Designing a nanobody against a DUF6514 family protein

The target is a DUF6514 family protein from Eubacteriales: MQYLYRPNECQMTFQEAGARQVYGIDCYRRDRKDAPPVAQYRDVSIDRGEMDRLADRCNRGQLDPLQLEDVILDAIL

The starting nanobody, numbered sequentially along its chain, is: QVQLQESGGGSVQPGGSLTLSCAASGYSFRFRPMGWFRQAPGKENEGVAAIFGLRSDTTYADSVKGRFTISRDNAKDTVYLRMNSLKPEDTAIYYCASDHGGYRDPAEFEYWGQGTQVTVSS

Computed backbone of the complex, before any changes:
């Protein structure tokens, strides 16, 4: 079974407090392209490049999605 | 299921301070943006402060910058709003809210607390 990791993004708007782009990471099954992600983490970082690099690492390392949260916490915190 | 409960509201004289708390249950605050909003009588809901990302980036409305501080404690699943130098115009019901993470409508907060009253008067 193969997984694909992709960054996600979301624009938050707090009215008078402003708007911000935040980024996260999704994990999909490659054999289930129409299915929702098997793991999804939003609101990780405001740095798009950081999340792009993390997704690349997860893909190159063939990460098991059960490990994804620990990898995120280790990489970002 | 996320549930949010505010506390810490009350009455205070101008120049006073209050700290509001917002406790979550049902899931971790990590990976969710959190915000404080307020509604004064006869006025529209106003965004006050927000905290987001794992590194706890923040933003504030101009009307509260330098006086209010948002923070969170992920170990307790609690977000705080420390309010200093309170003014009568800060009188409002204060709500905490969390984004459900919708990508087509990122300004939409799905989870809201019930509100806590802050009254600033002589």
């Amino acid at each position: 079974m193969q997984y694909l990791y992709r960054p996600n993004e979301c624009q938050m708007t707090f009215q008078e407090a402003g708007a911000r782009q935040v980024y996260g990471i999704d994990c999909y099954r490659r054999d289930r392209k129409d299915a929702p992600p098997v793991a999804q983490y939003r609101d990780v970082s405001i740095d798009r490049g950081e999340m792009d690099r993390l997704a690349d690492r997860c893909n190159r390392g063939q990460l098991d999605p059960l490990q994804l949260e620990d990898v995120i916490l280790d990489a970002i915190l | 299921q996320v549930q949010l409960q505010e506390s810490g509201g009350g009455s205070v004289q101008p120049g006073g301070s209050l700290t509001l708390s917002c406790a979550a249950s049902g899931y971790s605050f990590r990976f969710r943006p959190m915000g404080w909003f307020r509604q004064a009588p006869g006025k529209e809901n106003e965004g006050v402060a927000a905290i987001f990302g794992l590194r706890s980036d923040t933003t504030y409305a101009d009307s509260v910058k330098g006086r209010f501080t948002i923070s969170r404690d992920n170990a307790k699943d609690t977000v705080y709003l420390r309010m200093n130098s309170l003014k009568p115009e800060d009188t409002a019901i204060y709500y905490c809210a969390s984004d459900h993470g919708g990508y087509r409508d990122p300004a939409e907060f799905e989870y809201w607390g019930q509100g806590t009253q802050v009254t600033v008067s002589s």

Every structure and binding outcome described here is a computational prediction, not a measurement.

With Pro33→Leu, Phe52→Gln, Tyr103→Phe and Phe109→Leu, the binder is predicted to hold the target far less firmly than the starting design, our template. No reliable complex emerges. In the template, Phe52 lies against target Met12, Arg20, Val22 and Ile46, and polar glutamine may suit this largely greasy patch poorly.

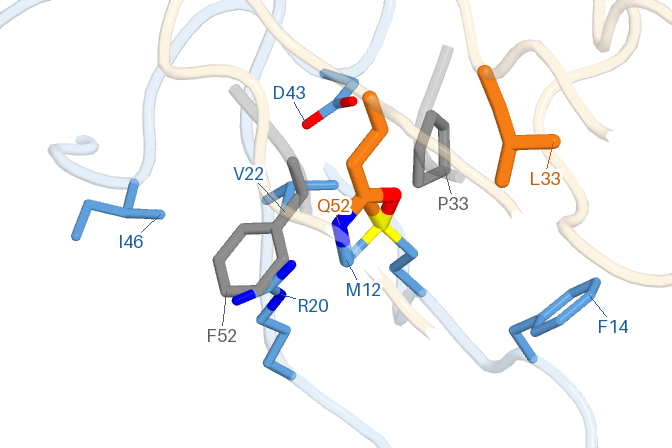
Phe52→Gln and Pro33→Leu near target Met12, Val22 and Asp43, with old side chains gray, new ones orange and target residues blue. Here and below, any dashes link polar atoms that lie close in one sampled model; the description keeps to bonds found in a majority of the models.

Here Phe31→Leu, Met34→Arg, Gly101→Trp and Tyr103→Phe sharply lower predicted binding, leaving the mutant's placement uncertain. The template's Phe31 nestles among target Tyr41, Val44, Glu69 and Ile72, a space leucine might underfill. Arginine at 34, usually an inward-facing position, could also disturb the nanobody's fold.

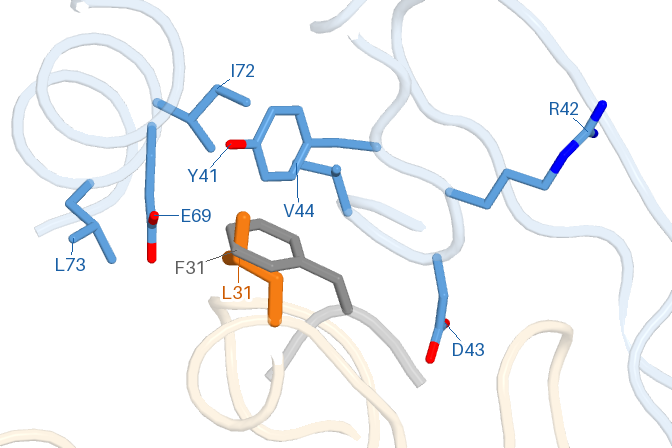
Phe31→Leu beside target Tyr41, Val44, Glu69 and Ile72.

The mutant with Thr59→Gln, Gly101→Glu and Tyr103→Ile is predicted to have lower affinity than the template. Ile103 still touches target Arg42, but positions 59 and 101 lose their hydrogen bonds to target Arg20 and Arg42 respectively, which may explain the decline.

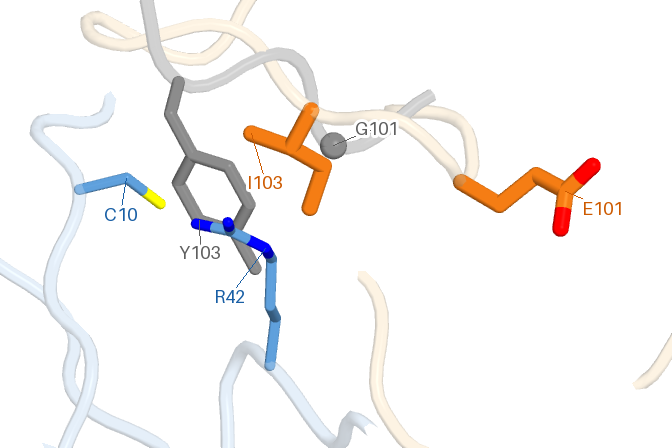
Tyr103→Ile and Gly101→Glu near target Cys10 and Arg42, with the old binder laid onto the new pose.

Here's what Phe52→Tyr, Leu54→Phe, Gly102→Ser and Ala107→Phe do to this binder: they greatly lower its predicted affinity. The template's Leu54 sits among target Val44, Leu73 and Ile76, pairing backbones with Val44. All these replacements add bulk, so crowding is plausible, but there is no trustworthy complex to inspect.

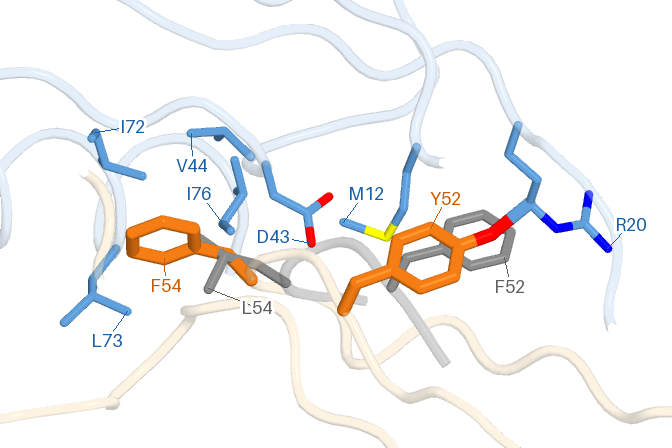
Leu54→Phe and Phe52→Tyr near target Met12, Val44, Leu73 and Ile76.

With Pro33→Met, Arg55→Phe, Thr59→Met and Tyr103→Asp, the modelled grip is much weaker, and the binder finds no clear placement. The template's Arg55 forms a salt bridge with target Glu50 and a hydrogen bond to the backbone of target Ile76. A phenylalanine side chain can supply neither.

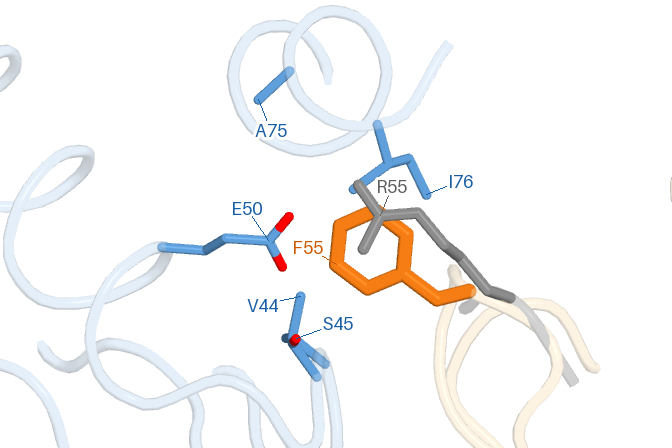
Arg55→Phe beside target Glu50 and Ile76.

Pro33→Ala, Thr59→Ser and His100→Ser lower computed binding steeply, again without a dependable structure. The template's Pro33 rests against target Met12 and Asp43. Alanine offers less surface and less backbone rigidity, either of which might matter.

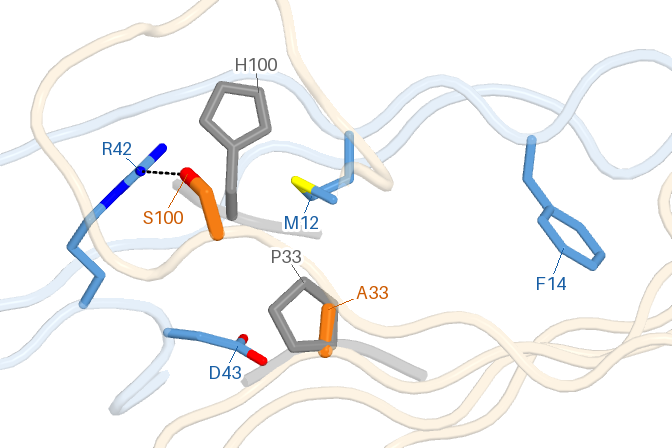
Pro33→Ala and His100→Ser near target Met12, Arg42 and Asp43.

Compared with the template, Phe52→Val, Arg55→Tyr, His100→Phe and Tyr103→Arg are predicted to reduce affinity greatly. The binding mode is unresolved, but the mutations shrink the side chain covering target Met12 and Val22 and remove the charge facing target Glu50.

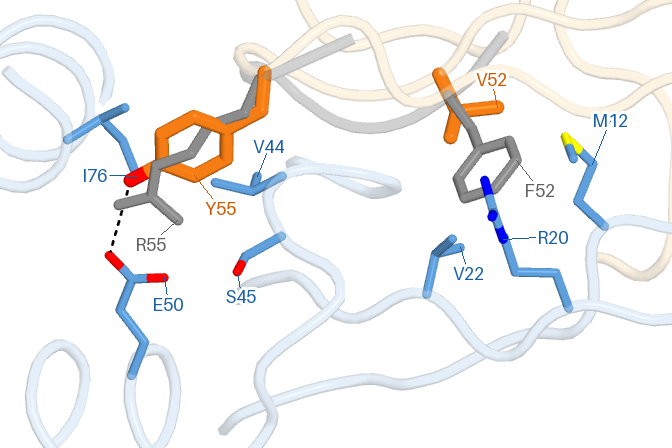
Arg55→Tyr and Phe52→Val near target Met12, Val22 and Glu50.

Here's what Arg104→Gly, Asp105→Pro, Pro106→Thr and Ala107→Ile do: they raise predicted affinity. This stretch of CDR3 previously made little contact beyond Pro106 touching target Gln11. Now Pro105 and Ile107 both form backbone hydrogen bonds with that strand residue, and the isoleucine side chain covers target Cys10 and Met12. Target Arg42 gains a hydrogen bond from the binder's Thr106 backbone and a salt bridge with its Asp99. The loop seems to fit better as a whole, and this mutant becomes the template.

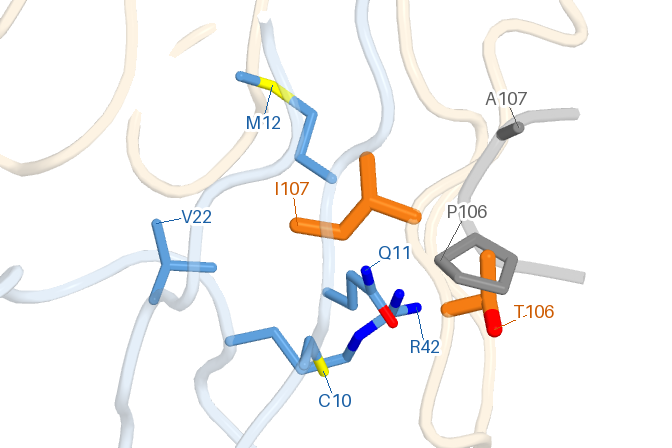
Ala107→Ile and Pro106→Thr near target Cys10, Gln11, Met12 and Arg42, with the old binder laid onto the new pose.

With Gly53→Asn, Arg55→Asn, Ser56→Asp and Tyr103→Pro, the binder is expected to hold far less firmly than this new template. Asn53 keeps the backbone hydrogen bond to target Asp43, but short, neutral Asn55 loses the salt bridge to target Glu50 and only grazes target Ile76, a likely cost.

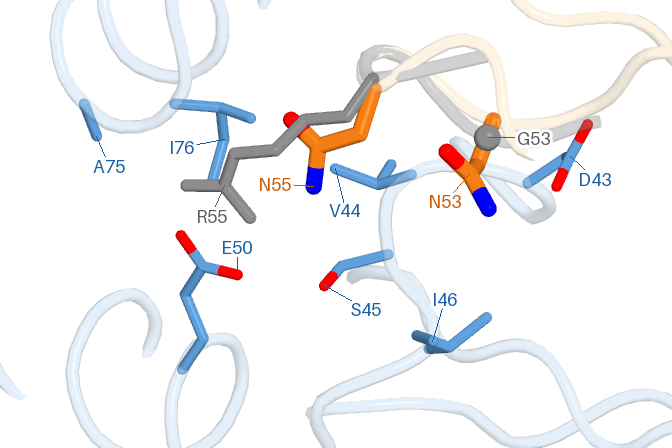
Gly53→Asn and Arg55→Asn near target Asp43, Glu50 and Ile76.

Here Leu54→Phe, Gly102→His, Gly104→Ala and Pro105→Tyr strongly lower predicted binding. Phe54 extends to target Tyr41 and Ile72, while the binder's Phe31 loses target Tyr41 and Val44, suggesting that the rings compete for space. Position 102 also loses its backbone hydrogen bond to target Arg42.

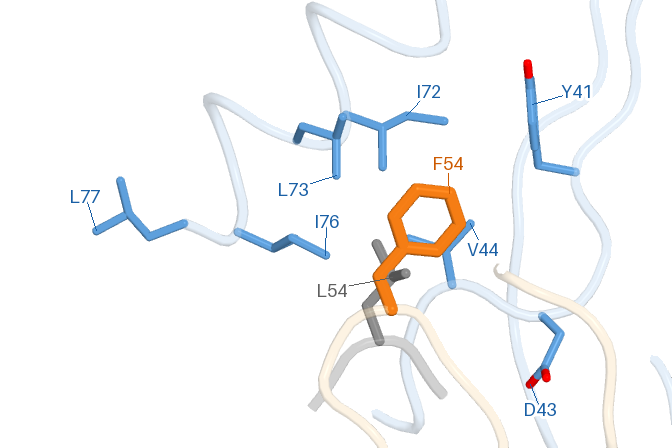
Leu54→Phe among target Tyr41, Val44, Ile72, Leu73 and Ile76.

Phe31→Trp, Asp99→Leu and Gly102→Leu are predicted to leave affinity far below the template's. Trp31 keeps the same neighbors as phenylalanine. The likelier trouble is at target Arg42, which loses its salt bridge with binder position 99 and its hydrogen bonds to the backbone at 102 and 106.

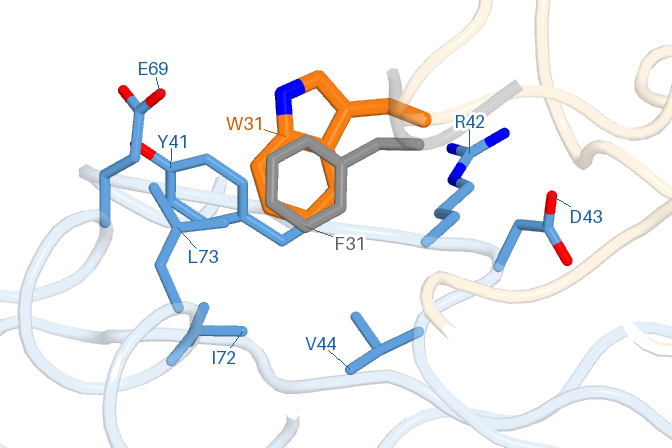
Phe31→Trp beside target Tyr41, Val44, Glu69 and Ile72.

Here's what Phe52→Ile, Tyr103→Arg, Pro105→Gly and Ile107→Leu do: they keep predicted affinity about the same. Ile52 gives up target Val22, but Leu107 reaches it, perhaps compensating. Backbone pairing with target Gln11 survives at both 105 and 107, since it needs no particular side chain. The template stays.

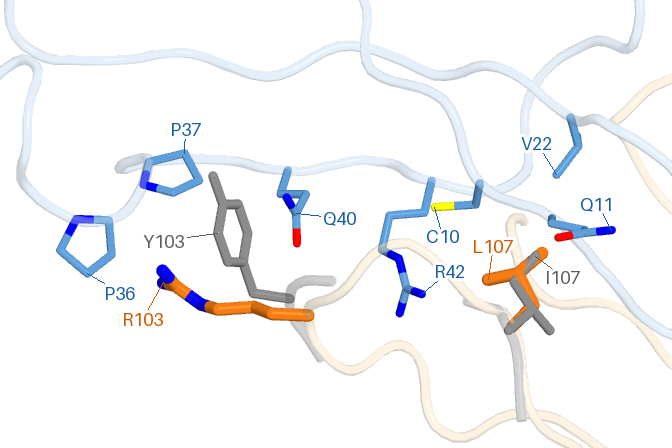
Ile107→Leu and Tyr103→Arg near target Cys10, Gln11, Val22 and Pro36.

With Asp57→Val, His100→Gly and Glu110→Asp, the modelled hold is about as firm as before. Valine leans on target Ile46 as aspartate does, and positions 100 and 110 make no lasting contact either way. The binder's Gly104 gains a backbone hydrogen bond to target Arg42, but the template is retained.

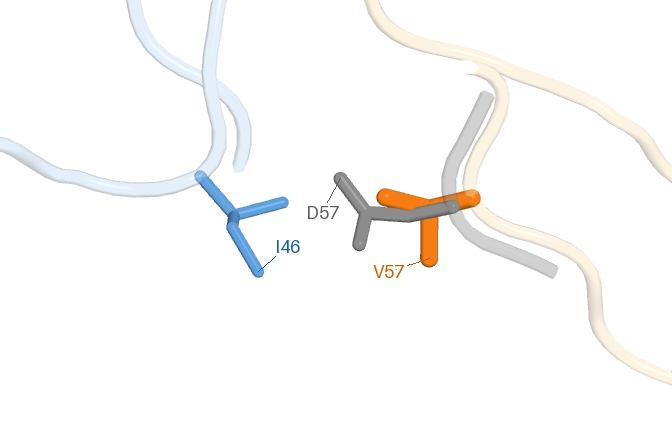
Asp57→Val beside target Ile46.

Here Phe31→Arg, Pro33→Arg, Tyr103→Ser and Pro105→Ser cut predicted binding drastically, and no credible complex forms. The template's Phe31 and Pro33 cover nonpolar surface including target Val44 and Met12, where burying charged arginines would probably be costly.

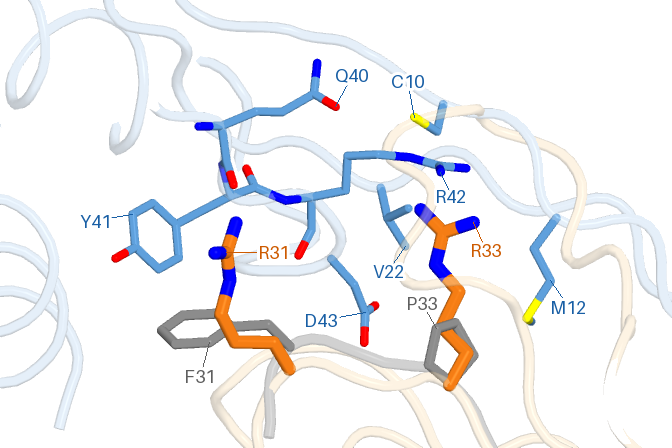
Phe31→Arg and Pro33→Arg near target Met12, Tyr41 and Asp43, with the mutant laid onto the earlier design's pose.

Phe31→Thr, Asp57→Leu and Ile107→Asp are predicted to reduce affinity severely. The mutant cannot be placed with confidence, but small threonine would likely leave a gap beside target Tyr41 and Ile72, and aspartate would bring charge against target Cys10 and Met12.

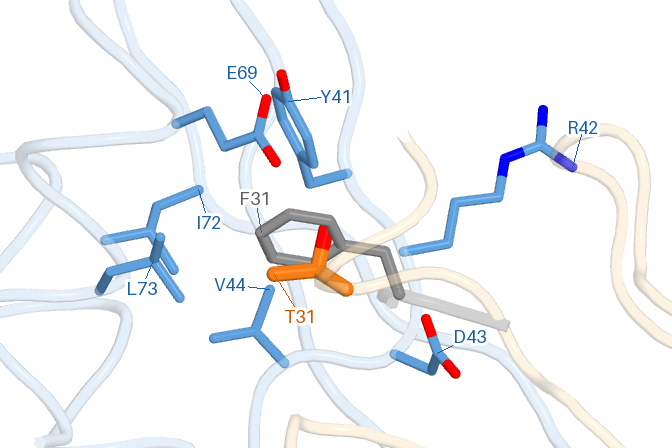
Phe31→Thr beside target Tyr41, Val44 and Ile72.

Here's what Phe29→Ile, Arg32→His, Arg55→Tyr and Tyr103→Pro do: they lower predicted affinity. Tyr55 still touches target Ile76, but replaces the salt bridge to target Glu50 with a hydrogen bond, probably a weaker link. The neighboring Leu54 also loses target Leu73. Positions 29 and 32 make little contact before or after.

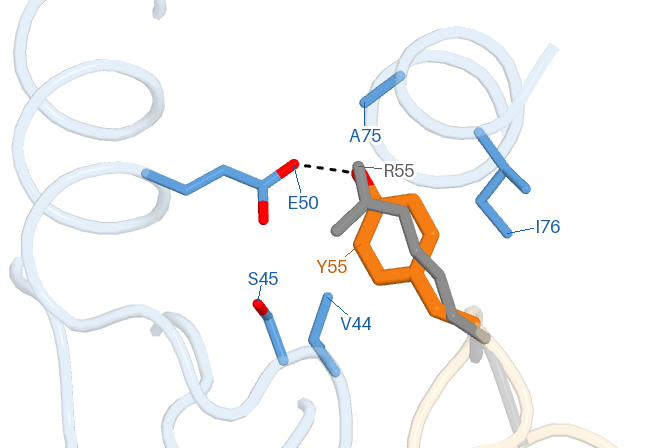
Arg55→Tyr beside target Glu50 and Ile76.

With Phe29→Ile, Asp57→Val, His100→Gly and Tyr103→Pro, the binder is predicted to hold more firmly, and these mutations enter the template. The contacts do not explain the gain: Val57 stays against target Ile46, positions 29 and 100 remain unengaged, and Pro103 gives up target Pro37 and Gln40 and merely brushes target Arg42. Since Ile29 and Pro103 also appear in the previous mutant, its decline more likely involves Arg55→Tyr or Arg32→His.

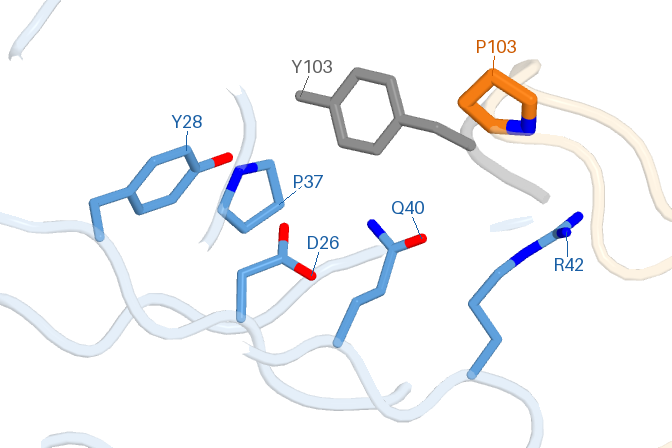
Tyr103→Pro near target Pro37, Gln40 and Arg42.

Here Ser28→Thr, Ala50→Val and Ser56→Asp raise predicted binding and are all carried forward. Alanine at 50 touches only target Phe14, whereas valine also reaches target Met12, plausibly filling a hydrophobic gap. The binder's Thr59 gains a hydrogen bond to target Arg20, though its Phe37 loses target Phe14. Positions 28 and 56 make no persistent contact, but indirect effects remain possible.

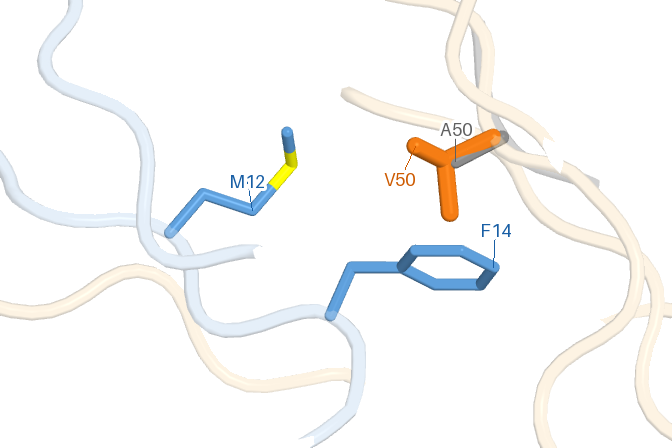
Ala50→Val beside target Met12 and Phe14.

Compared with that template, Leu54→Trp, Val57→Asp and Pro105→Ser are predicted to reduce affinity sharply. Positions 57 and 105 keep their contacts. Trp54 spreads onto target Tyr41, Glu69 and Ile72, while the binder's Phe31 loses target Tyr41 and Val44 and its Arg30 loses target Leu73. As with Phe54, a larger ring seems to gain contacts by displacing its neighbors.

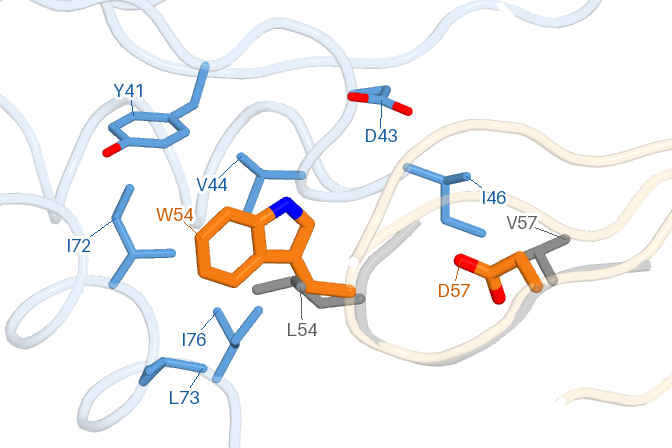
Leu54→Trp and Val57→Asp near target Tyr41, Val44, Ile46 and Ile72.

The best design is therefore the template completed by Ser28→Thr, Ala50→Val and Ser56→Asp. It has a confidently modelled interface and is predicted to bind far better than the starting nanobody: QVQLQESGGGSVQPGGSLTLSCAASGYTIRFRPMGWFRQAPGKENEGVAVIFGLRDVTTYADSVKGRFTISRDNAKDTVYLRMNSLKPEDTAIYYCASDGGGPGPTIEFEYWGQGTQVTVSS

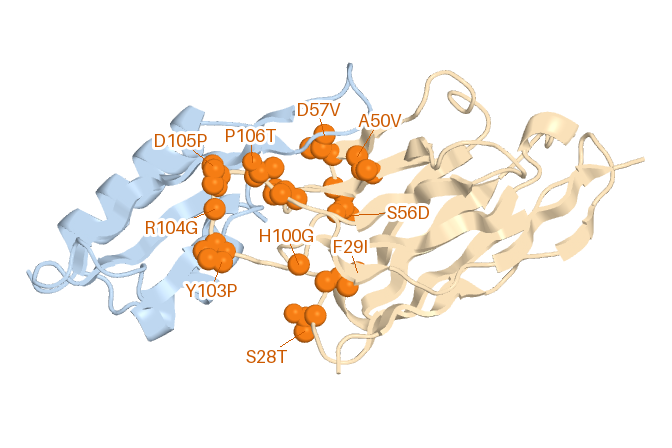
The whole final complex, with the target pale blue, the binder pale orange and side chains that differ from the start as orange spheres.

Because mutations come in groups, the preferences of single positions are inferences. The predictions favor two well-fitted hydrophobic patches. Binder Phe31 and Leu54 share the surface around target Tyr41, Val44, Ile72, Leu73 and Ile76. Binder Pro33, Val50, Phe52 and Ile107 surround target Met12, and isoleucine at 52 with leucine at 107 appears tolerable.

They also favor complementary charges, with binder Arg55 facing target Glu50 and binder Asp99 facing target Arg42. Backbone hydrogen bonds complete the fit: binder 53 and 54 to target Asp43 and Val44, 105 and 107 to target Gln11, and Gly102, Gly104 and Thr106 to target Arg42. The models suggest avoiding aromatic rings at 54, small or charged side chains at 31, charge at 33 or 107, bulk at 102, and the loss of either salt bridge.